# Editing a minibinder against Kyanoviridae DNA endonuclease V

The starting design was an 84-residue minibinder that laid three strands against a largely helical surface of its target, DNA endonuclease V from Kyanoviridae. All structures and binding effects described here were computed, not measured.

Target sequence: MQLEIIDNFLPEHEFAVLHQLIVDDPSDQFPFALLTHVADAKTDKYEHWNWMGVHPFYRDHEPKSPHFSIVSQMIISRLEENHDLRSLIRVKGNFYPWTETIKEHEFHVDYYYDHRAAIFSLNTCDGYTLFEDGTKVESVENRLYIFDPQQKHCSSTTSNARGRYNININFL

Starting binder: MSREDFLGRKLPGDSSGSSGLPIYYARDEEKDLVVVAANLDGIFNLLYLTNEEYDKLKELFNSAEDDVEAAKKMSKYLKELKNR

The binder's first strand ran past target His13, Gln20, Leu21 and Asp25, and its second placed Val35 against target Val17. On the third, binder Phe44 and Leu46 covered a patch around target Ile70. Each round was built on and compared with the reference, the best design up to that point.

## Round 1: p.Ala26Ser

The first-strand edit p.Ala26Ser was predicted to impair binding. Binder Ala26 had rested against target His13, whereas the variant could not be placed reliably. Burying a hydroxyl can be costly, but no contacts were available to test that explanation.

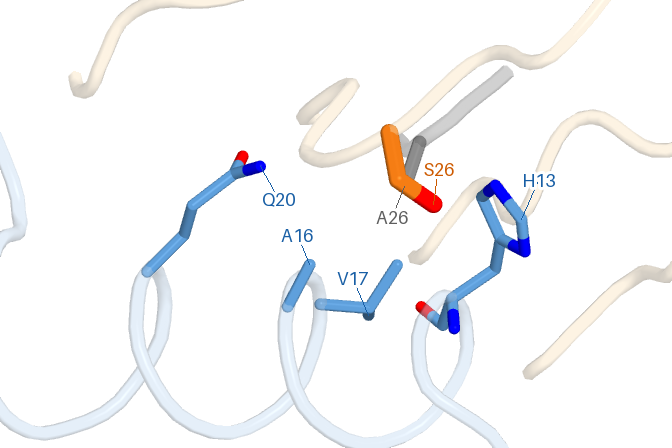
Binder p.Ala26Ser overlaid on the reference pose near target His13 and Val17, with the old side chain gray, the new one orange and target residues blue. Each close-up shows one of several predicted models, with close polar atoms joined by dashes; only those that persist from model to model count as bonds in the text.

## Round 2: p.Leu7Phe, p.Lys10Ile and p.Asp28Glu

Together, p.Leu7Phe, p.Lys10Ile and p.Asp28Glu were computed to be unfavorable. Binder loop residues Leu7 and Lys10 had only grazed target Gln20 and Ser27, respectively, while Asp28 had leaned on target His13. No dependable pose emerged, and no single edit could be blamed.

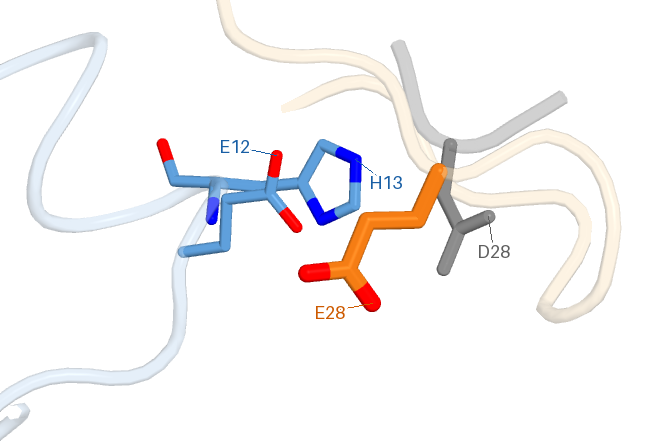
Binder p.Asp28Glu overlaid on the reference pose near target Glu12 and His13.

## Round 3: p.Arg3Gln, p.Lys10Ser, p.Pro22Gln and p.Tyr24Phe

Combining p.Arg3Gln, p.Lys10Ser, p.Pro22Gln and p.Tyr24Phe was predicted to improve binding, and this variant became the reference. Binder Ser10 formed a hydrogen bond to target Gln29, and Gln22 formed one to target Asp25, where proline had made no lasting contact. Phe24 lost the tyrosine's hydrogen bond to Asp25 but stayed against target Gln20, Leu21 and Asp25.

Gln3 gave up the arginine's contacts, including a salt bridge to target Asp24. Elsewhere, binder Ile43 settled against target Pro66, and Met1 left target Glu12. The new polar contacts plausibly outweighed the losses, although no edit was isolated.

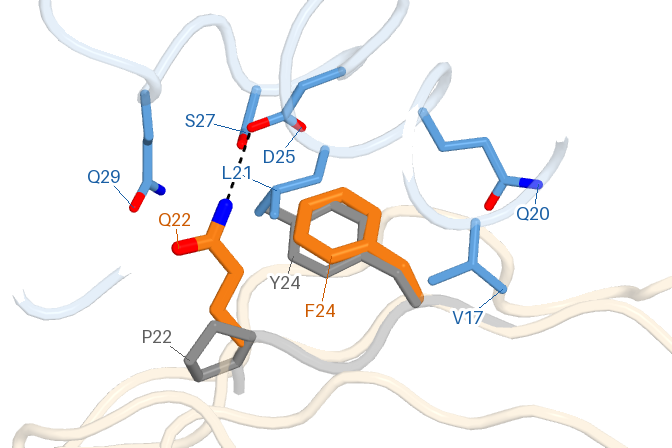
Binder p.Tyr24Phe and p.Pro22Gln with target Gln20, Leu21, Asp25 and Gln29.

## Round 4: p.Ala26Ser

On the new reference, p.Ala26Ser was predicted to diminish binding sharply. Binder Ala26 had still touched target His13, and the serine variant lacked a trustworthy pose. The hydrogen bonds gained in round 3 apparently did not compensate.

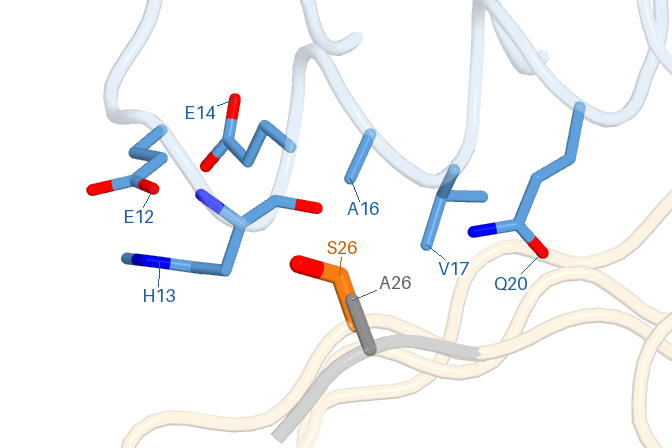
Binder p.Ala26Ser overlaid on the reference pose near target His13, Ala16 and Val17.

## Round 5: p.Gly8Leu, p.Tyr25Ile and p.Leu46Phe

The set p.Gly8Leu, p.Tyr25Ile and p.Leu46Phe was computed to be highly unfavorable. Binder Gly8 had skimmed the target loop around Pro26, Tyr25 had brushed target Val17 and Gln20, and Leu46 had fitted against target Ile70, Gln73 and Met74. Extra bulk at position 8 or 46 may have caused crowding, but the variant's placement was too uncertain to tell.

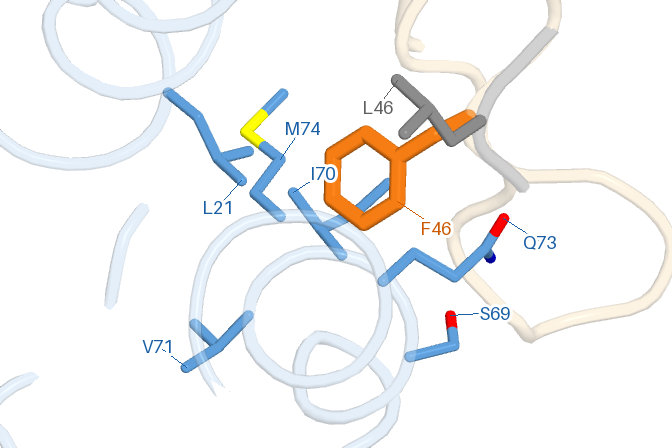
Binder p.Leu46Phe overlaid on the reference pose near target Ile70, Gln73 and Met74.

## Round 6: p.Phe44Tyr

In the third strand, p.Phe44Tyr was predicted to impair binding. Binder Phe44 had nestled among target Leu21, Pro66, His67 and Ile70, its backbone hydrogen-bonded to Pro66 and Ser69. The variant had no reliable pose, perhaps because this design accommodated a hydroxyl poorly in that mostly nonpolar patch.

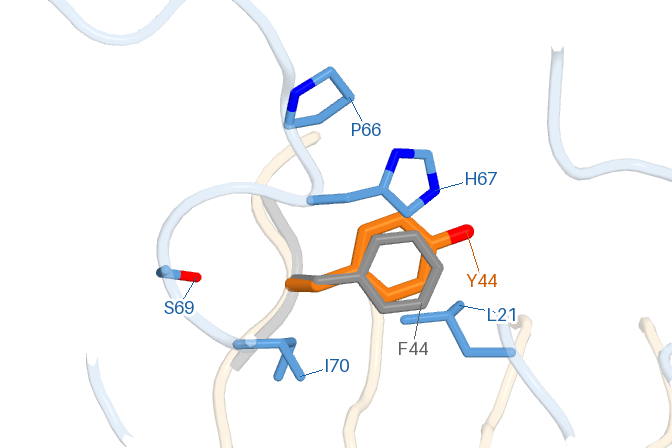
Binder p.Phe44Tyr overlaid on the reference pose near target Leu21, Pro66 and Ile70.

## Round 7: p.Gln22Gly, p.Phe24Lys, p.Ala26Tyr and p.Phe44Trp

Introducing p.Gln22Gly, p.Phe24Lys, p.Ala26Tyr and p.Phe44Trp was predicted to diminish binding. The binder adopted a different pose, in which positions 22 and 24 lost their hold around target Asp25. Tyr26 met target Leu34 and Thr36 instead of His13, and Trp44 lay against target Trp51 and Phe95. These contacts seemingly did not make up for leaving the original site.

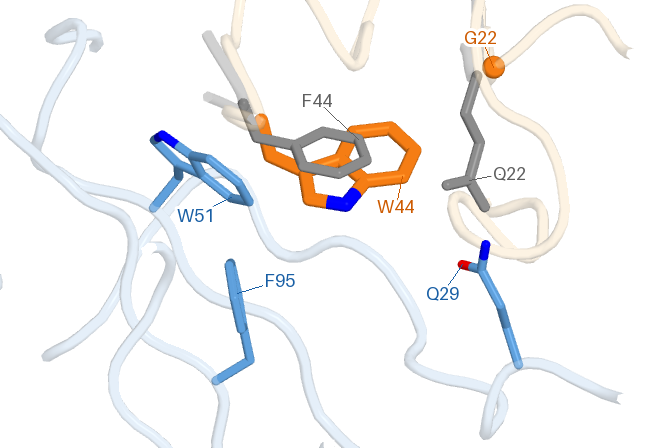
Binder p.Phe44Trp and p.Gln22Gly with target Gln29, Trp51 and Phe95, the reference binder overlaid on the new pose.

## Round 8: p.Leu7Asn

The loop edit p.Leu7Asn was predicted to boost binding substantially and was carried into the reference. Where leucine had barely reached target Gln20 and Pro26, binder Asn7 hydrogen-bonded to Gln20. Backbone hydrogen bonds also appeared from binder Gly8 to target Ser27 and from binder Arg27 to target His13, although Leu46 lost contact with target Ile70. A small amide probably suited this polar edge better than a hydrocarbon did.

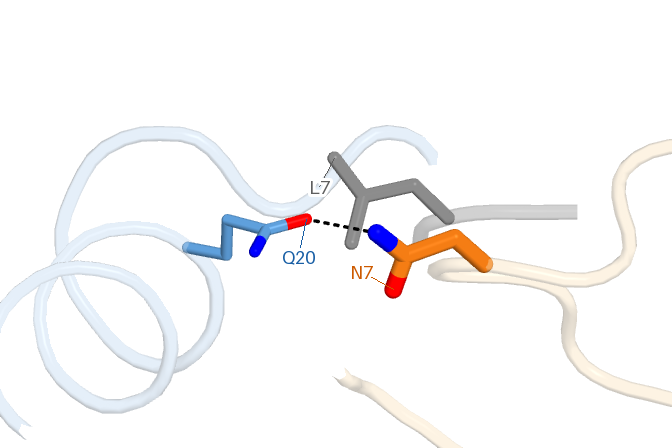
Binder p.Leu7Asn with target Gln20.

## Round 9: p.Ala26Ser

With Asn7 in place, p.Ala26Ser was computed to be strongly unfavorable. The contact between binder Ala26 and target His13 gave way to an uncertain arrangement, which left the penalty unexplained.

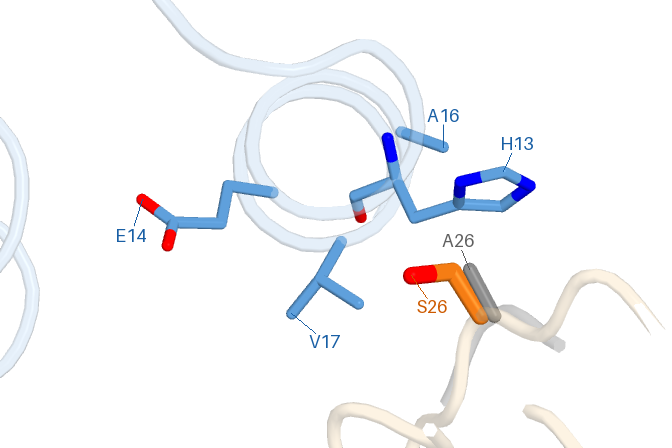
Binder p.Ala26Ser overlaid on the reference pose near target His13, Glu14 and Val17.

## Round 10: p.Gly8Met, p.Ala26Leu, p.Ala37Leu and p.Asn45Asp

Jointly, p.Gly8Met, p.Ala26Leu, p.Ala37Leu and p.Asn45Asp were predicted to impair binding severely. Binder Gly8, Ala26 and Ala37 had contacted target Ser27, His13 and Ile70, respectively, while Asn45 had lightly touched target Ser69 and Ile70. No convincing pose remained, possibly because enlarging three small residues held the surfaces apart.

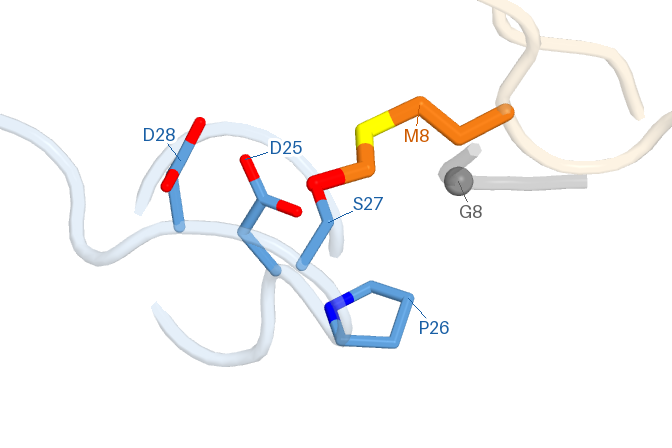
Binder p.Gly8Met with target Asp25, Pro26 and Ser27.

## Round 11: p.Gln22His, p.Phe24Trp, p.Tyr25Gln and p.Leu46Ser

The edits p.Gln22His, p.Phe24Trp, p.Tyr25Gln and p.Leu46Ser were predicted to diminish binding greatly. Binder Gln22 and the Tyr25 backbone had hydrogen-bonded to target Asp25 and Gln20, respectively, while Phe24 had covered target Leu21 and Leu46 had met target Met74. The variant could not be positioned with confidence, and disturbing two strands at once may have cost too much packing.

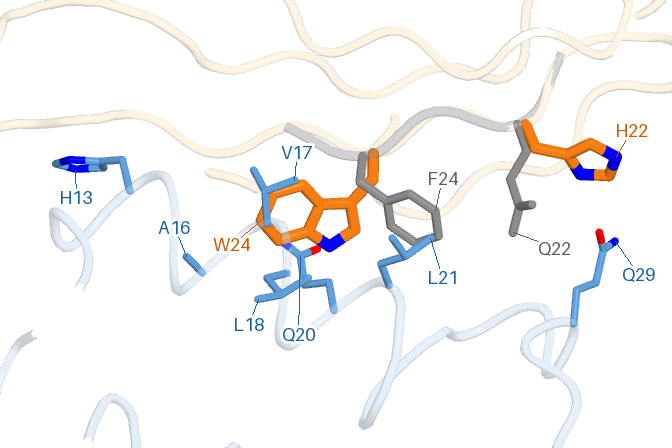
Binder p.Phe24Trp and p.Gln22His overlaid on the reference pose near target Gln20, Leu21 and Gln29.

## Round 12: p.Phe24Met, p.Asp28Leu, p.Gly42Trp and p.Phe44Gln

A variant carrying p.Phe24Met, p.Asp28Leu, p.Gly42Trp and p.Phe44Gln was computed to be very unfavorable. The binder relocated: positions 24 and 44 left target Leu21 for the region around Leu34, and position 28 traded target His13 for Trp98. Binder Trp42 found no steady partner. Losing both aromatic rings may have released the original site.

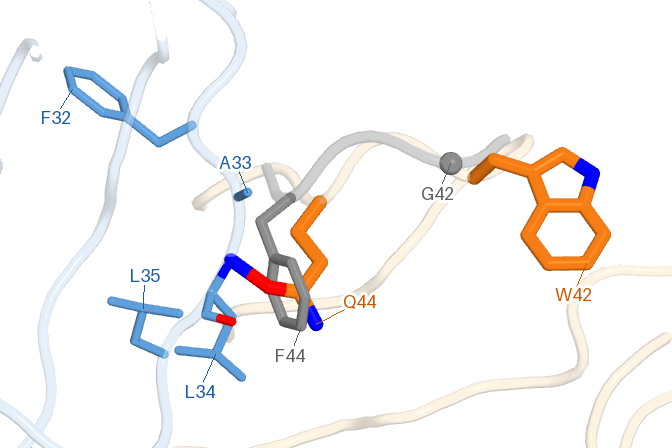
Binder p.Phe44Gln and p.Gly42Trp with target Phe32 and Leu34, the reference binder overlaid on the new pose.

## Round 13: p.Gln22Gly, p.Phe24Lys and p.Ala26Tyr

Applied with Phe44 intact, p.Gln22Gly, p.Phe24Lys and p.Ala26Tyr were predicted to impair binding markedly. The replaced residues had engaged target Asp25, Gln20, Leu21 and His13, and no credible pose was found without them. These first-strand edits were thus harmful even without the tryptophan of round 7.

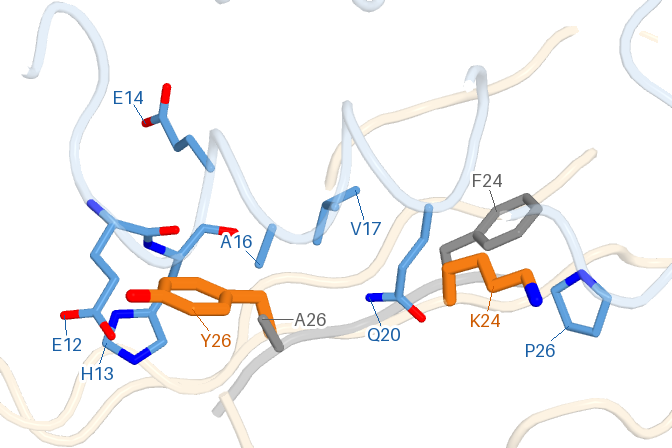
Binder p.Phe24Lys and p.Ala26Tyr overlaid on the reference pose near target His13, Val17 and Gln20.

## Round 14: p.Phe44Tyr

Retested alongside Asn7, p.Phe44Tyr was predicted to diminish binding steeply. The pose shifted, and binder Tyr44 lay against target Phe95 instead of the patch around Leu21 and Ile70. Binder Gly8 also lost its bond to target Ser27, and Ile43 parted from target Pro66.

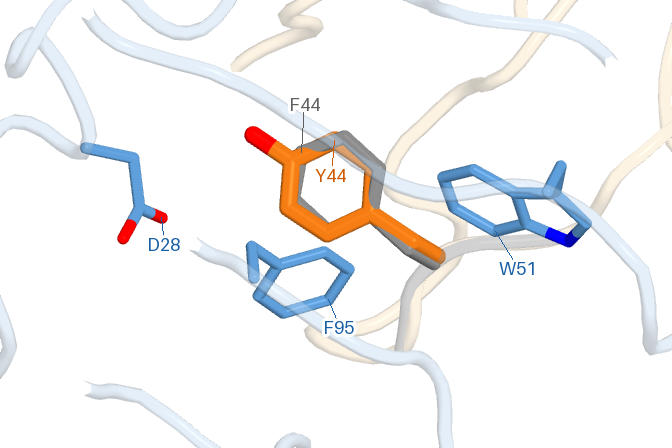
Binder p.Phe44Tyr with target Asp28, Trp51 and Phe95, the reference binder overlaid on the new pose.

## Round 15: p.Ala26Ser, p.Phe44Tyr and p.Phe61Tyr

Together, p.Ala26Ser, p.Phe44Tyr and p.Phe61Tyr were predicted to improve binding greatly, yielding a new reference. Binder Ser26 stayed against target His13 and added a hydrogen bond to it. Tyr44 kept the phenylalanine's packing and backbone bonds. Position 61, in the binder's first helix, made no steady target contact before or after.

The first two edits had each been unfavorable alone, so their effects evidently depended on context. The contacts did not explain this reversal, and the role of Tyr61 was not isolated.

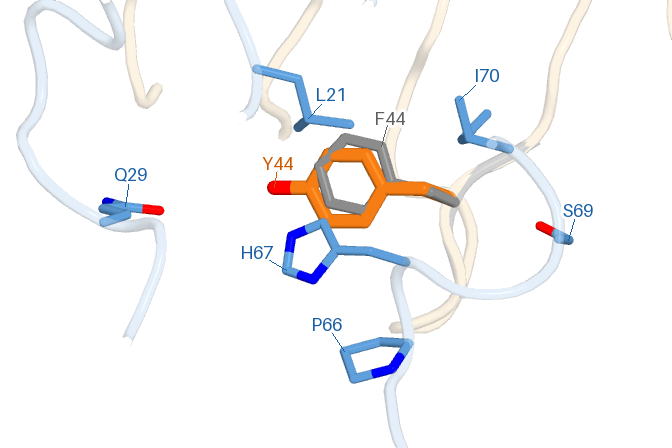
Binder p.Phe44Tyr with target Leu21, Pro66, His67 and Ile70.

## Round 16: p.Phe24Trp, p.Ile43Leu and p.Leu46His

The combination of p.Phe24Trp, p.Ile43Leu and p.Leu46His was computed to be strongly unfavorable. Binder Phe24 had rested on target Gln20, Leu21 and Asp25, Ile43 on target Pro66, and Leu46 on target Gln73 and Met74. The variant's pose was unresolved, but a larger ring at 24 or a polar ring at 46 may have fitted poorly.

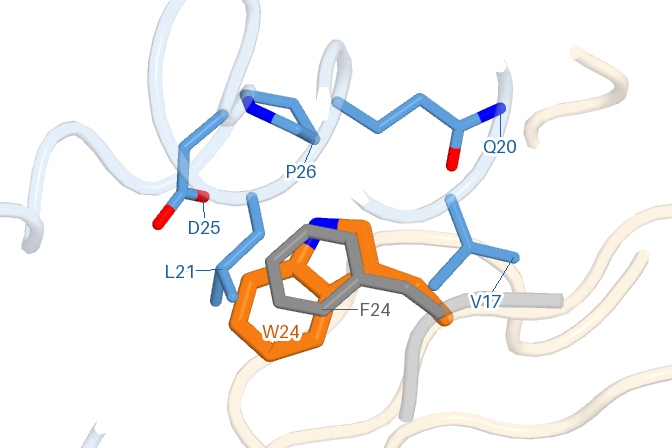
Binder p.Phe24Trp overlaid on the reference pose near target Gln20, Leu21 and Asp25.

## The retained edits

The best design came from round 15 and was predicted to bind far better than the start. It carried p.Arg3Gln, p.Leu7Asn, p.Lys10Ser, p.Pro22Gln, p.Tyr24Phe, p.Ala26Ser, p.Phe44Tyr and p.Phe61Tyr.

Final binder: MSQEDFNGRSLPGDSSGSSGLQIFYSRDEEKDLVVVAANLDGIYNLLYLTNEEYDKLKELYNSAEDDVEAAKKMSKYLKELKNR

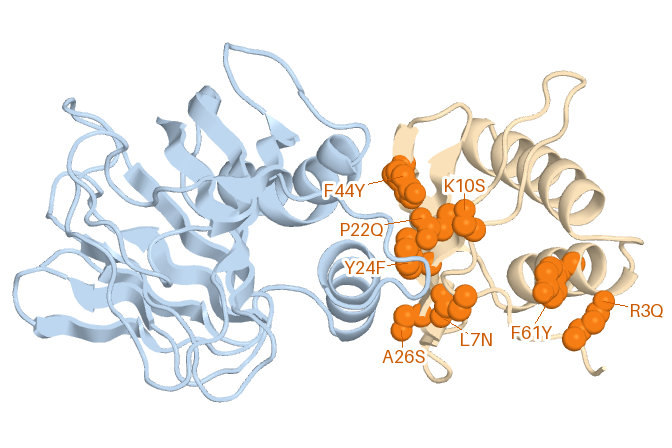
The final complex, with the target pale blue, the binder pale orange and side chains that differ from the start as orange spheres.

The predictions favored aromatic rings at binder positions 24 and 44 around target Leu21, flanked by aliphatic Val35, Ala37, Ile43 and Leu46. At the rim they favored neutral hydrogen-bonding residues: Ser10 for target Ser27 and Gln29, Gln22 for target Asp25, and the unedited Tyr48 for target Glu14. Asparagine was preferred at position 7, beside Gly8, although its bond to target Gln20 was not among the final contacts.

Facing target His13, position 26 did best when small. Serine there and tyrosine at 44 were favored only together and with Tyr61; otherwise alanine and phenylalanine were preferred. On evidence from combined edits, the predictions argued against bulk at binder positions 8, 26 and 37, against tryptophan or non-aromatic residues at 24 and 44, and against replacing Leu46 with a polar or aromatic side chain.